Tuning a minibinder against an iron-molybdenum cofactor biosynthesis protein

The starting design is a helical minibinder of 73 residues that lays its first helix across the target, with its third helix touching a nearby loop. The target is a dinitrogenase iron-molybdenum cofactor biosynthesis domain-containing protein from Oceanospirillales. All structures and effects described here are predictions from a model, and none has been checked by experiment.

Target sequence: MTRDTFQFTIAFATNGGDLIDGHFGSCTQFDIYRFDSTRIEFVESRPALSVGGVEKNKVRADQLDDCQLLYVASIGGPAAAKVIRQGIHPLRDSQQTPIDQALLSLQAVVATNPPPWMAKQMGLHPRAEACA

Starting binder: SLAEKIYEMLSNREDMEKFAPFAEELEDVLKNNSREEAERALEKMLKKIRIKSPEERKLLEERALEMIDEYFQ

The two are predicted to dock like this:
């Protein structure tokens, strides 16, 4: 049971659940995980909605409204802008990195030297005041 | 290493937040125009933005041209 520890929720754009091989706009699914400095937890596989037309990027970004992070093989500029505006931080890696390897590396970052915006969400000594 | 690359991507949040409003406006332009029209609109958009640094303007233009190229591929 999480009591005092914030977990990051991350979506992986994937076509098979093993590799980061999905383009944001065409992947078949978003696999959702939660992690912090000590835990990694699979949440679910969300089928990526295929509405078509001008709203596709918005619909797909809305599927991820509980996520702080999005890890994709590729993402177009318009989609990336929409994702960022919704507060979701995109990571891009075209090397078809295994999801489990990426999660271990993400965990290592937050366990050793998280960027200030992540440290703030984890409750590590940034000031408690709301500042942008 | 992968962790180092991830750290770098996580650390660029401020730059992404600066670009996102501009990219959103550019997306609207792309939806309604040909490539040539979009390129002309980009020129006007860059002139309207109060960017002090020539380096920042050049980077913004390069990223915007990549968006145009990707959209019309």
């Amino acid at each position: 049971m999480t009591r005092d520890t914030f977990q990051f929720t991350i979506a992986f754009a994937t076509n098979g659940g093993d590799l980061i091989d999905g383009h944001f706009g065409s992947c078949t699914q978003f696999d959702i995980y939660r992690f912090d400095s000590t835990r990694i937890e699979f949440v679910e596989s969300r089928p990526a909605l295929s509405v078509g037309g001008v709203e596709k990027n918005k619909v797909r970004a809305d599927q991820l409204d509980d996520c702080q992070l999005l890890y994709v093989a590729s993402i177009g500029g318009p989609a990336a802008a929409k994702v960022i505006r919704q507060g979701i931080h995109p990571l891009r890696d075209s090397q078809q990195t295994p999801i489990d390897q990426a999660l271990l590396s993400l965990q290592a970052v937050v366990a050793t030297n998280p960027p200030p915006w992540m440290a703030k969400q984890m409750g590590l000594h940034p000031r408690a005041e709301a500042c942008a | 290493s992968l962790a180092e690359k991830i750290y770098e991507m996580l650390s660029n949040r401020e730059d992404m937040e600066k670009f996102a409003p501009f990219a959103e406006e550019l997306e609207d332009v792309l939806k309604n125009n040909s490539r040539e029209e979009a390129e002309r609109a980009l020129e006007k958009m860059l002139k309207k933005i109060r960017i002090k640094s020539p380096e920042e303007r050049k980077l913004l233009e390069e990223r915007a041209l990549e968006m145009i190229d990707e959209y019309f591929q």

Along helix 1, the binder's L2, I6, Y7, M9 and L10 cover a largely nonpolar target surface that includes Y71, L91, L106, V109 and M118. Further on, R13 and M16 meet the target's H89, while E24 and E27 form salt bridges with its R85 and K82. From helix 3, M67 and E70 reach the target's G76 to P78. Each design is built from and compared with the best so far, called the reference.

What does Y7H/F19M, in helix 1, do to the starting design?

Result: The modelled interaction is essentially unchanged, and the reference stays. H7 keeps the tyrosine's contacts with target V109 and P115 and adds hydrogen bonds to N113. Position 19 has no lasting contact either way, and E27 loses its salt bridge to target K82, so gains and losses may cancel.

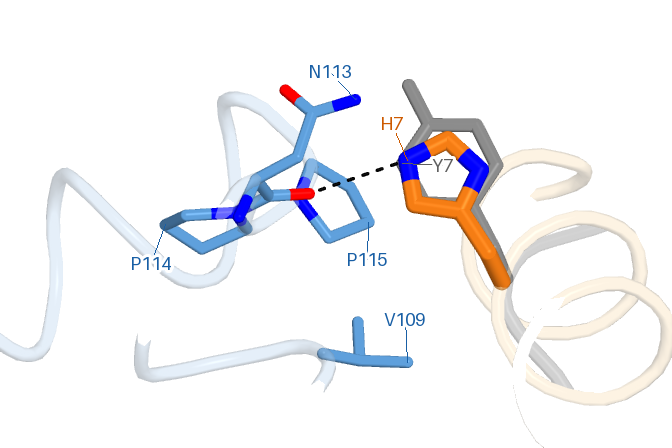
Y7H is shown with the old side chain in gray, the new one in orange and target V109, N113 and P115 in blue. Here and below, any dashes link polar atoms that lie close in one sampled model; the text follows the consensus of the predictions, so the two can differ.

How does A3E/E27D fare?

Result: It is predicted to bind about as well as the reference and is not kept. The longer E3 rests against target S105 and A108, where alanine only grazed the surface. The shorter D27 gives up the salt bridge to target K82.

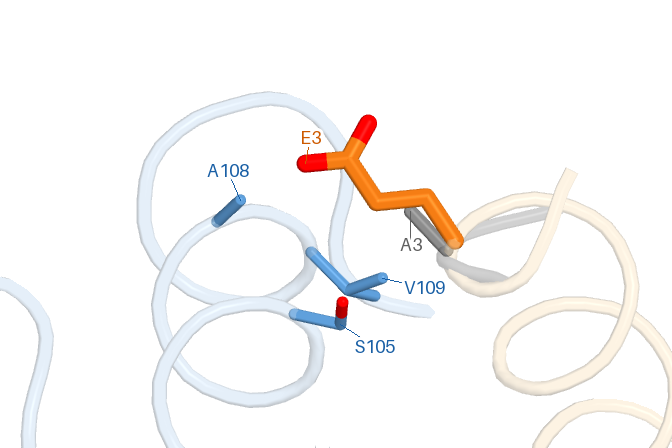
A3E is shown beside target S105, A108 and V109.

What happens with L10D/E17M/E24I/M67L?

Result: The calculation strongly disfavors it and finds no reliable bound arrangement. In the reference, L10 sits against target L91 and M118, a greasy setting likely to suit aspartate poorly. Isoleucine also cannot replace E24's salt bridge to target R85, though neither mutation can be blamed alone.

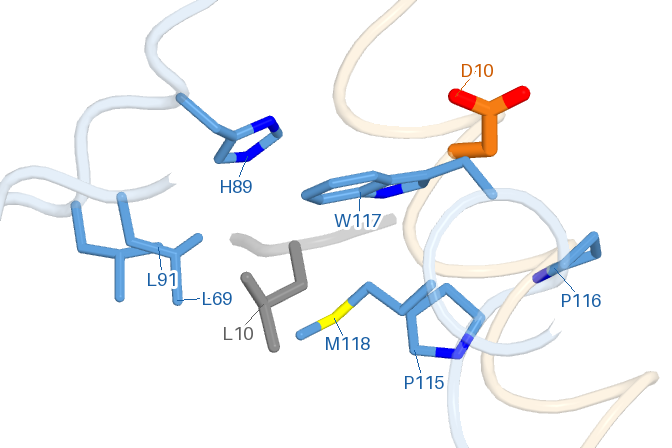
L10D is overlaid on the reference pose near target L91, W117 and M118.

What about Y7H/M9L?

Result: Predicted binding stays level, so the reference stands. H7 hydrogen bonds to the backbone of target N113. L9 keeps the backbone hydrogen bond to target H89 and the contact with L91, but no longer reaches R92. Elsewhere, L2 meets target T97 and K5 forms a salt bridge with target D93, to no net benefit.

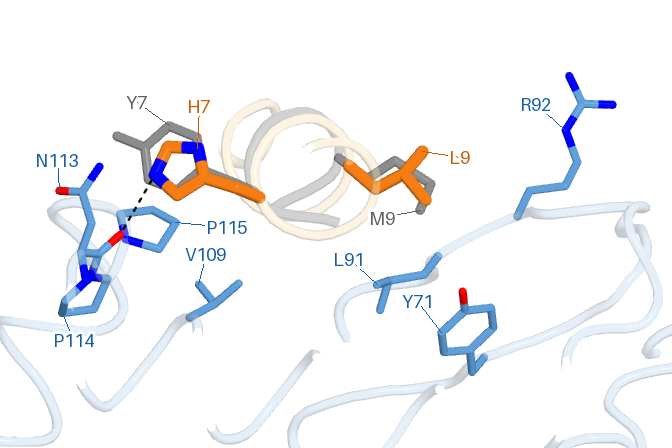
Y7H/M9L appears with target L91, R92, V109 and N113.

Where does Y7M/M9H/S11M/M67W land?

Result: It is predicted to bind far worse. The model cannot place it with confidence, so only the old contacts offer clues. The mutations remove a ring from target V109 and P115, put a polar group by L91 and add bulk near G77 and P78, any of which could matter.

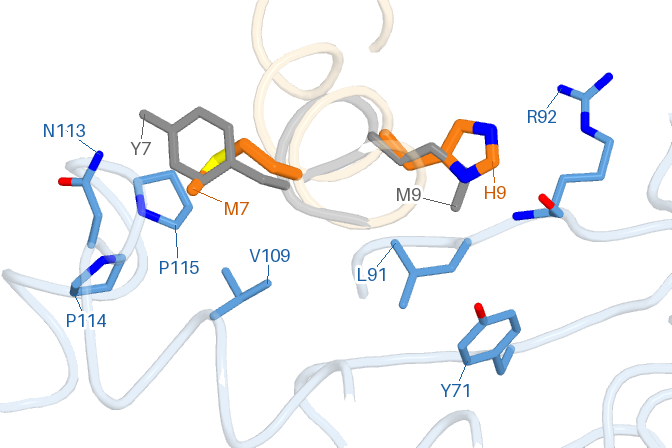
Y7M/M9H is drawn among target L91, R92, V109 and P115.

What comes of combining earlier mutations as A3E/Y7H/M9L/E27D?

Result: The calculation has no real preference, and the starting design remains the reference. H7 and L9 behave much as before, E3 touches target A108, and this time D27 does form the salt bridge to target K82. A longer list of contacts need not mean stronger predicted binding.

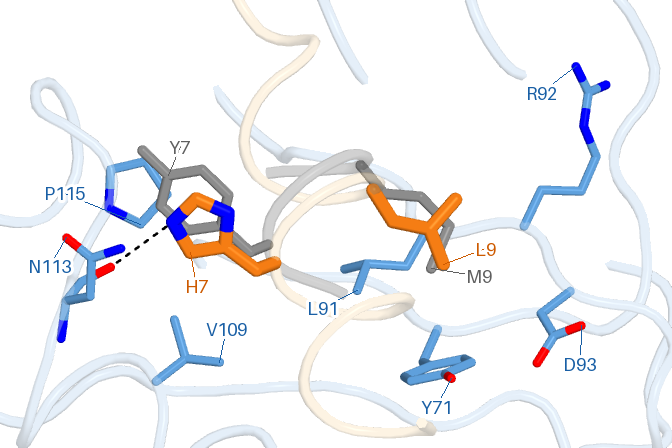
Y7H/M9L is shown near target L91, D93, N113 and P115.

What is the effect of P21E/A23F, further along helix 1?

Result: The modelled interaction gets much stronger, and this design becomes the reference. A23 only brushed target A81, whereas F23 lies against G77 and P78. Glycine leaves its backbone exposed and proline offers a nonpolar ring, a plausible seat for phenylalanine. E21 just grazes target R85, but removing a mid-helix proline may help the helix settle, so the credit cannot be divided.

Elsewhere, A20 gains contact with target A81, E56 pairs with target R92, and R63 hydrogen bonds to the backbone of target I75. E27's salt bridge and M67's contact with target G77 are lost.

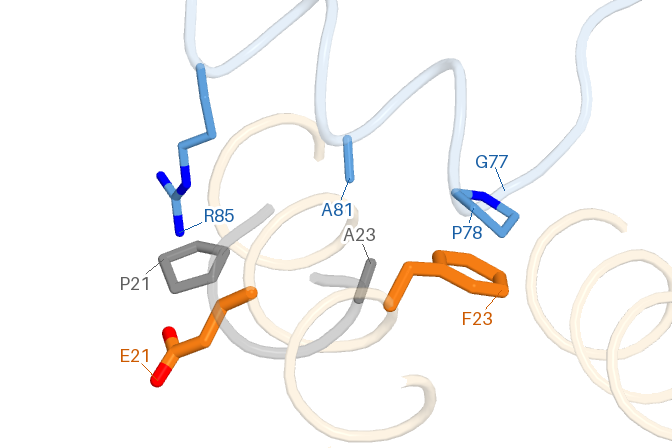
P21E/A23F appears alongside target G77, P78, A81 and R85.

How does this reference respond to Y7R/R13P/E21H/F23K?

Result: These mutations are predicted to diminish binding sharply, leaving no trustworthy pose. Proline cannot reproduce R13's side-chain contacts with target H89 and W117 and may distort the helix. Charged side chains also replace the rings lying on target V109 and P78, so there are several possible causes.

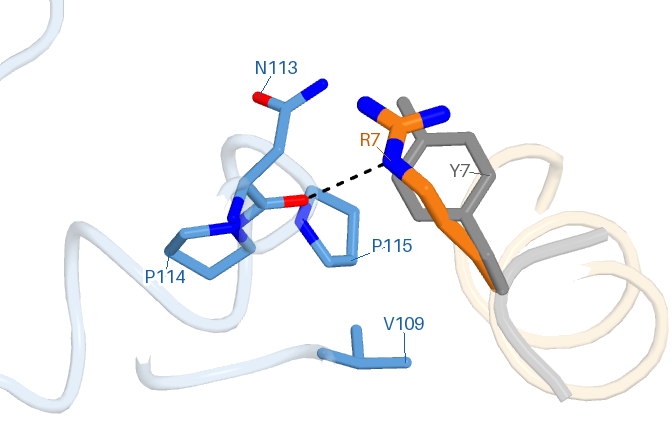
Y7R is shown with target V109, N113 and P115.

What does R13Y/F19R do?

Result: The design is heavily disfavored by the calculation, again without a dependable pose. Tyrosine may be too rigid to follow arginine's path along target H89 and W117. F19, which rests on target A80 in the reference, becomes a charged residue that may suit that nonpolar spot poorly.

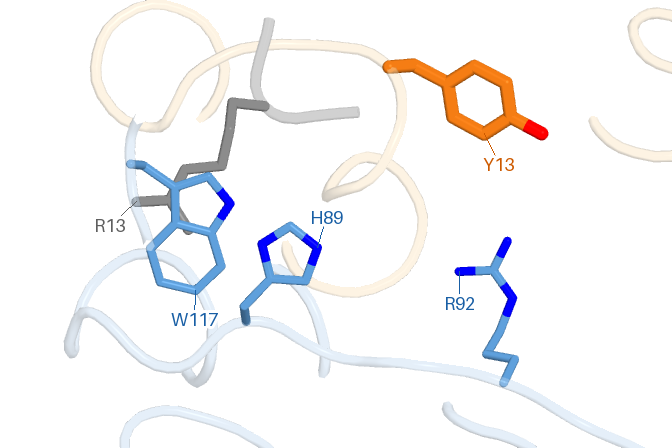
R13Y is laid onto the reference pose beside target H89, R92 and W117.

And M9L/L10V/R13D/A20W?

Result: Predicted binding is far worse, and the binder's placement is uncertain. A20 sits close to target A81 and I84, probably with little room for tryptophan. Valine shortens the side chain that reached target L91 and M118, and aspartate reverses the charge beside target W117. M9L, tolerated earlier, is the least likely cause.

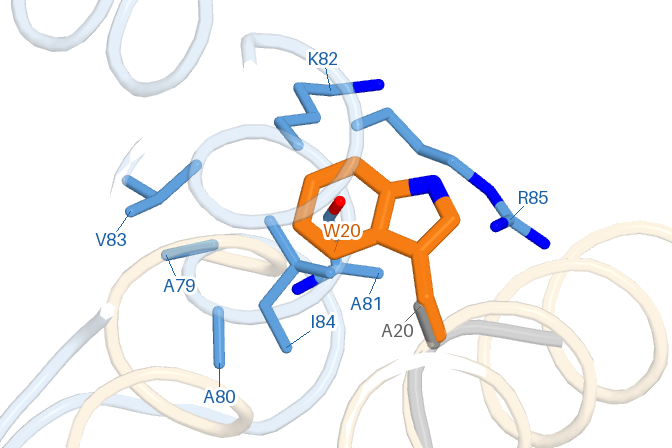
A20W is overlaid on the reference pose near target A80, A81, I84 and R85.

What happens when helix 3 takes L59I/R63L?

Result: The pair is predicted to boost binding and is carried into the new reference. I59 still leans on target R92, and L63 stays on target G76 but loses the hydrogen bond to I75. E56's salt bridge also goes, as does the packing of R13 and M16 against target H89. The contacts do not explain this gain.

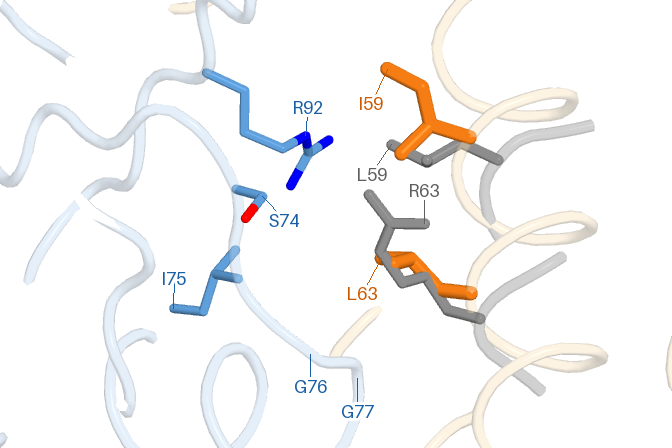
L59I/R63L is drawn with target I75, G76 and R92.

How does Y7H/M9L behave on this background?

Result: Once more the modelled interaction holds steady, and the pair is not adopted. H7 finds the backbone of target N113, L9 lets go of target R92, and L2 picks up target T97, much as on the starting design.

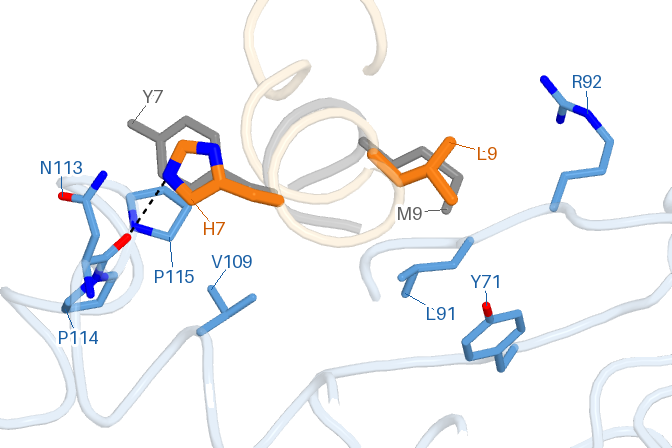
Y7H/M9L appears among target Y71, L91, R92 and N113.

What follows from S11N/E21G/E24D/I59F?

Result: The modelled interaction gets weaker. D24 keeps the salt bridge to target R85 but loses glutamate's packing against it, and A20 comes away from target I84. Glycine at 21 may also loosen the helix. F59 still touches target R92, and new contacts from N11 and L10 to target P115 evidently do not compensate.

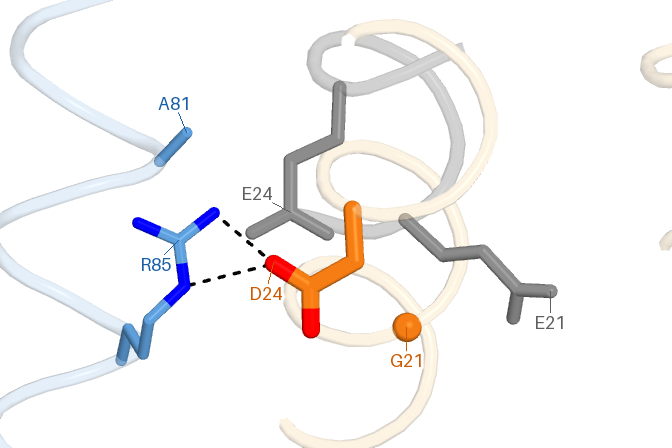
E21G/E24D is shown beside target A81 and R85.

How does A3P/M9L/E17P/E70K compare?

Result: It is predicted to bind better and becomes the reference. P3 rests on target S105, in the first turn of the helix, where proline is usually comfortable. P17 only skims target I84 and R85, and position 70 has no lasting contact before or after.

L9 holds target H89 and L91 but leaves R92, and R13 loses its hydrogen bond to target H89. L2 gains target T97 and K5 pairs with target D93, but both contacts also appeared in M9L designs that made no headway. The source of the gain is therefore unclear.

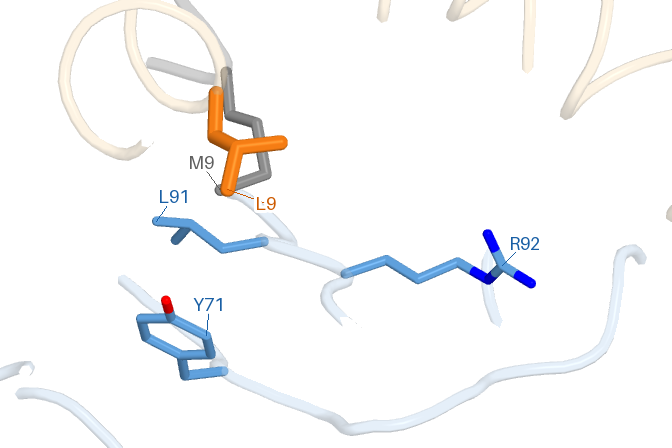
M9L is drawn with target Y71, L91 and R92.

What does the calculation make of L10E/M67Q?

Result: It strongly disfavors the pair. E10 leaves target L91 and M118 for P115 and P116, and the backbone hydrogen bond to W117 disappears, as might happen if a charge avoids burial. Q67 keeps target P78 but not G77. P3 and I6 also lose contacts, suggesting that helix 1 shifts.

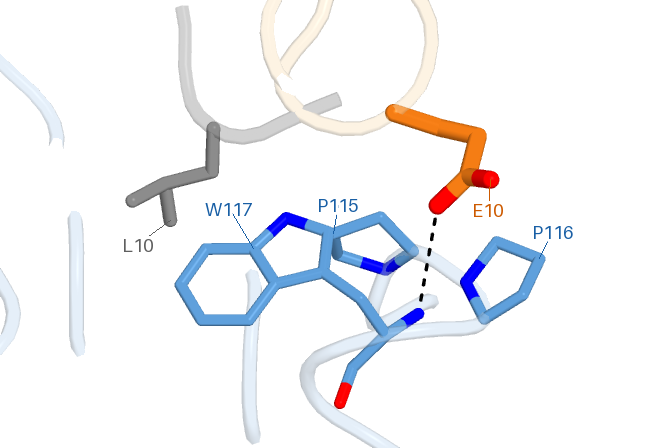
L10E is shown near target P115, P116 and W117, with the old binder laid onto the new pose.

What about R13G/P17R?

Result: Binding is predicted to be greatly diminished. Glycine has no side chain to lay against target H89 and W117, while R17 touches the target as lightly as proline did. L2, K5 and I6 lose packing on target T97, D93 and Y71 respectively, though I6 gains V109. Losing R13 is the likelier cause, but it is not isolated.

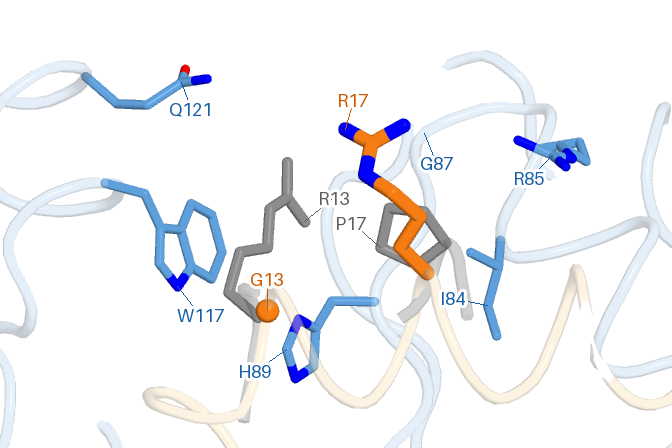
R13G/P17R appears with target I84, R85, H89 and W117.

How do the neighboring mutations L9P/L10Y fare?

Result: The modelled interaction becomes far weaker. P9 loses the backbone hydrogen bond to target H89 and hardly reaches L91. Y10 abandons leucine's site at target L91, W117 and M118, instead meeting P90 and making a backbone hydrogen bond with H89. A proline within the helix and a larger ring beside it may together force a different fit.

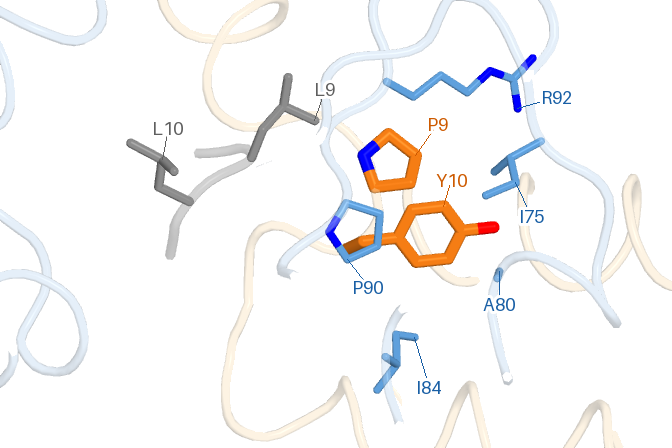
L9P/L10Y is shown near target I84, P90 and R92, with the old binder laid onto the new pose.

What is the effect of L2F/P17L/E24Y/M67F?

Result: This design is predicted to bind much worse. Y24 spreads over target A81, K82 and R85 but cannot form the salt bridge. F2 loses target Q101, F67 loses target G77, and L17 stays peripheral. I6 trades target A102 and S105 for V109, hinting that the bulkier residues displace the helix despite some new contacts.

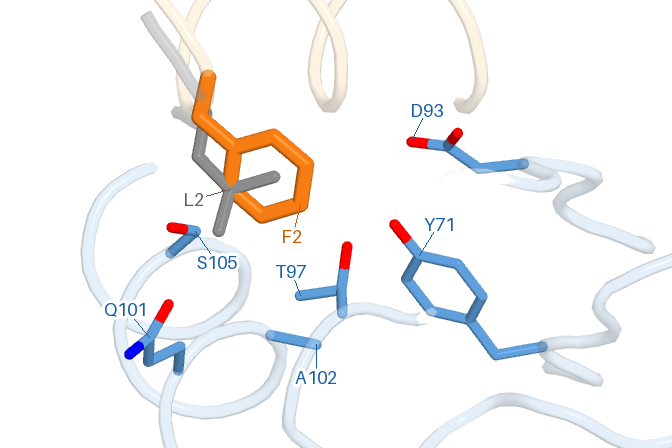
L2F is drawn beside target T97, Q101 and S105.

The best design overall is the reference produced by A3P/M9L/E17P/E70K, which also carries P21E/A23F and L59I/R63L. It is predicted to bind far better than the starting design, and its interface is modelled with confidence.

Final binder: SLPEKIYELLSNREDMPKFAEFFEELEDVLKNNSREEAERALEKMLKKIRIKSPEERKILEELALEMIDKYFQ

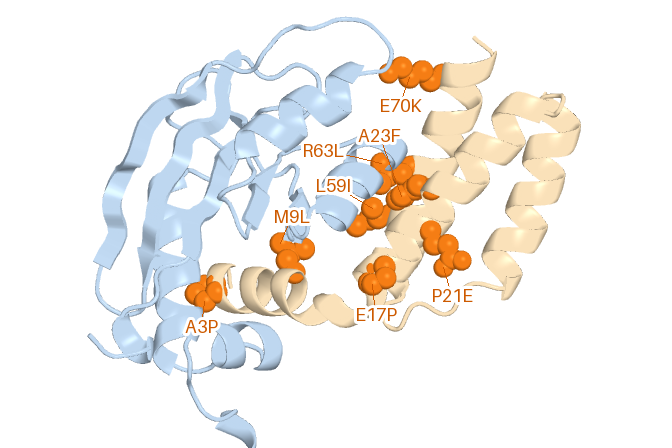
The whole final complex is shown with the target in pale blue, the binder in pale orange and side chains that differ from the start as orange spheres.

For this target, the predictions favor a helix with a well-fitted nonpolar face. L2, I6, L9 and L10 cover the target surface around Y71, L91, S105 and M118, with backbone hydrogen bonds from positions 9 and 10 to target H89 and W117. Position 9 accepts leucine or methionine, and position 7 accepts tyrosine or histidine against target V109 and P115. Leucine at 10 and arginine at 13, the latter lying along target H89 and W117, look especially worth keeping. Every design replacing either is strongly disfavored, although each also carries other mutations.

Further along, the favored arrangement has M16 and a small residue at 20 against target I84, and a glutamate at 24 that both packs on and pairs with target R85. F23 and M67 cover the target's G77 and P78 patch, and I59 rests on its R92. The largest predicted gain comes from adding the ring at 23 while removing the proline at 21, whereas extra polar contacts to target N113 or D93 bring no clear reward.

The predictions argue against charge at 10, bulk at 20, replacing M67, and proline at 9 or 13, though these warnings all rest on combined mutations. Proline has to be judged by position, since the best design carries it at both 3 and 17.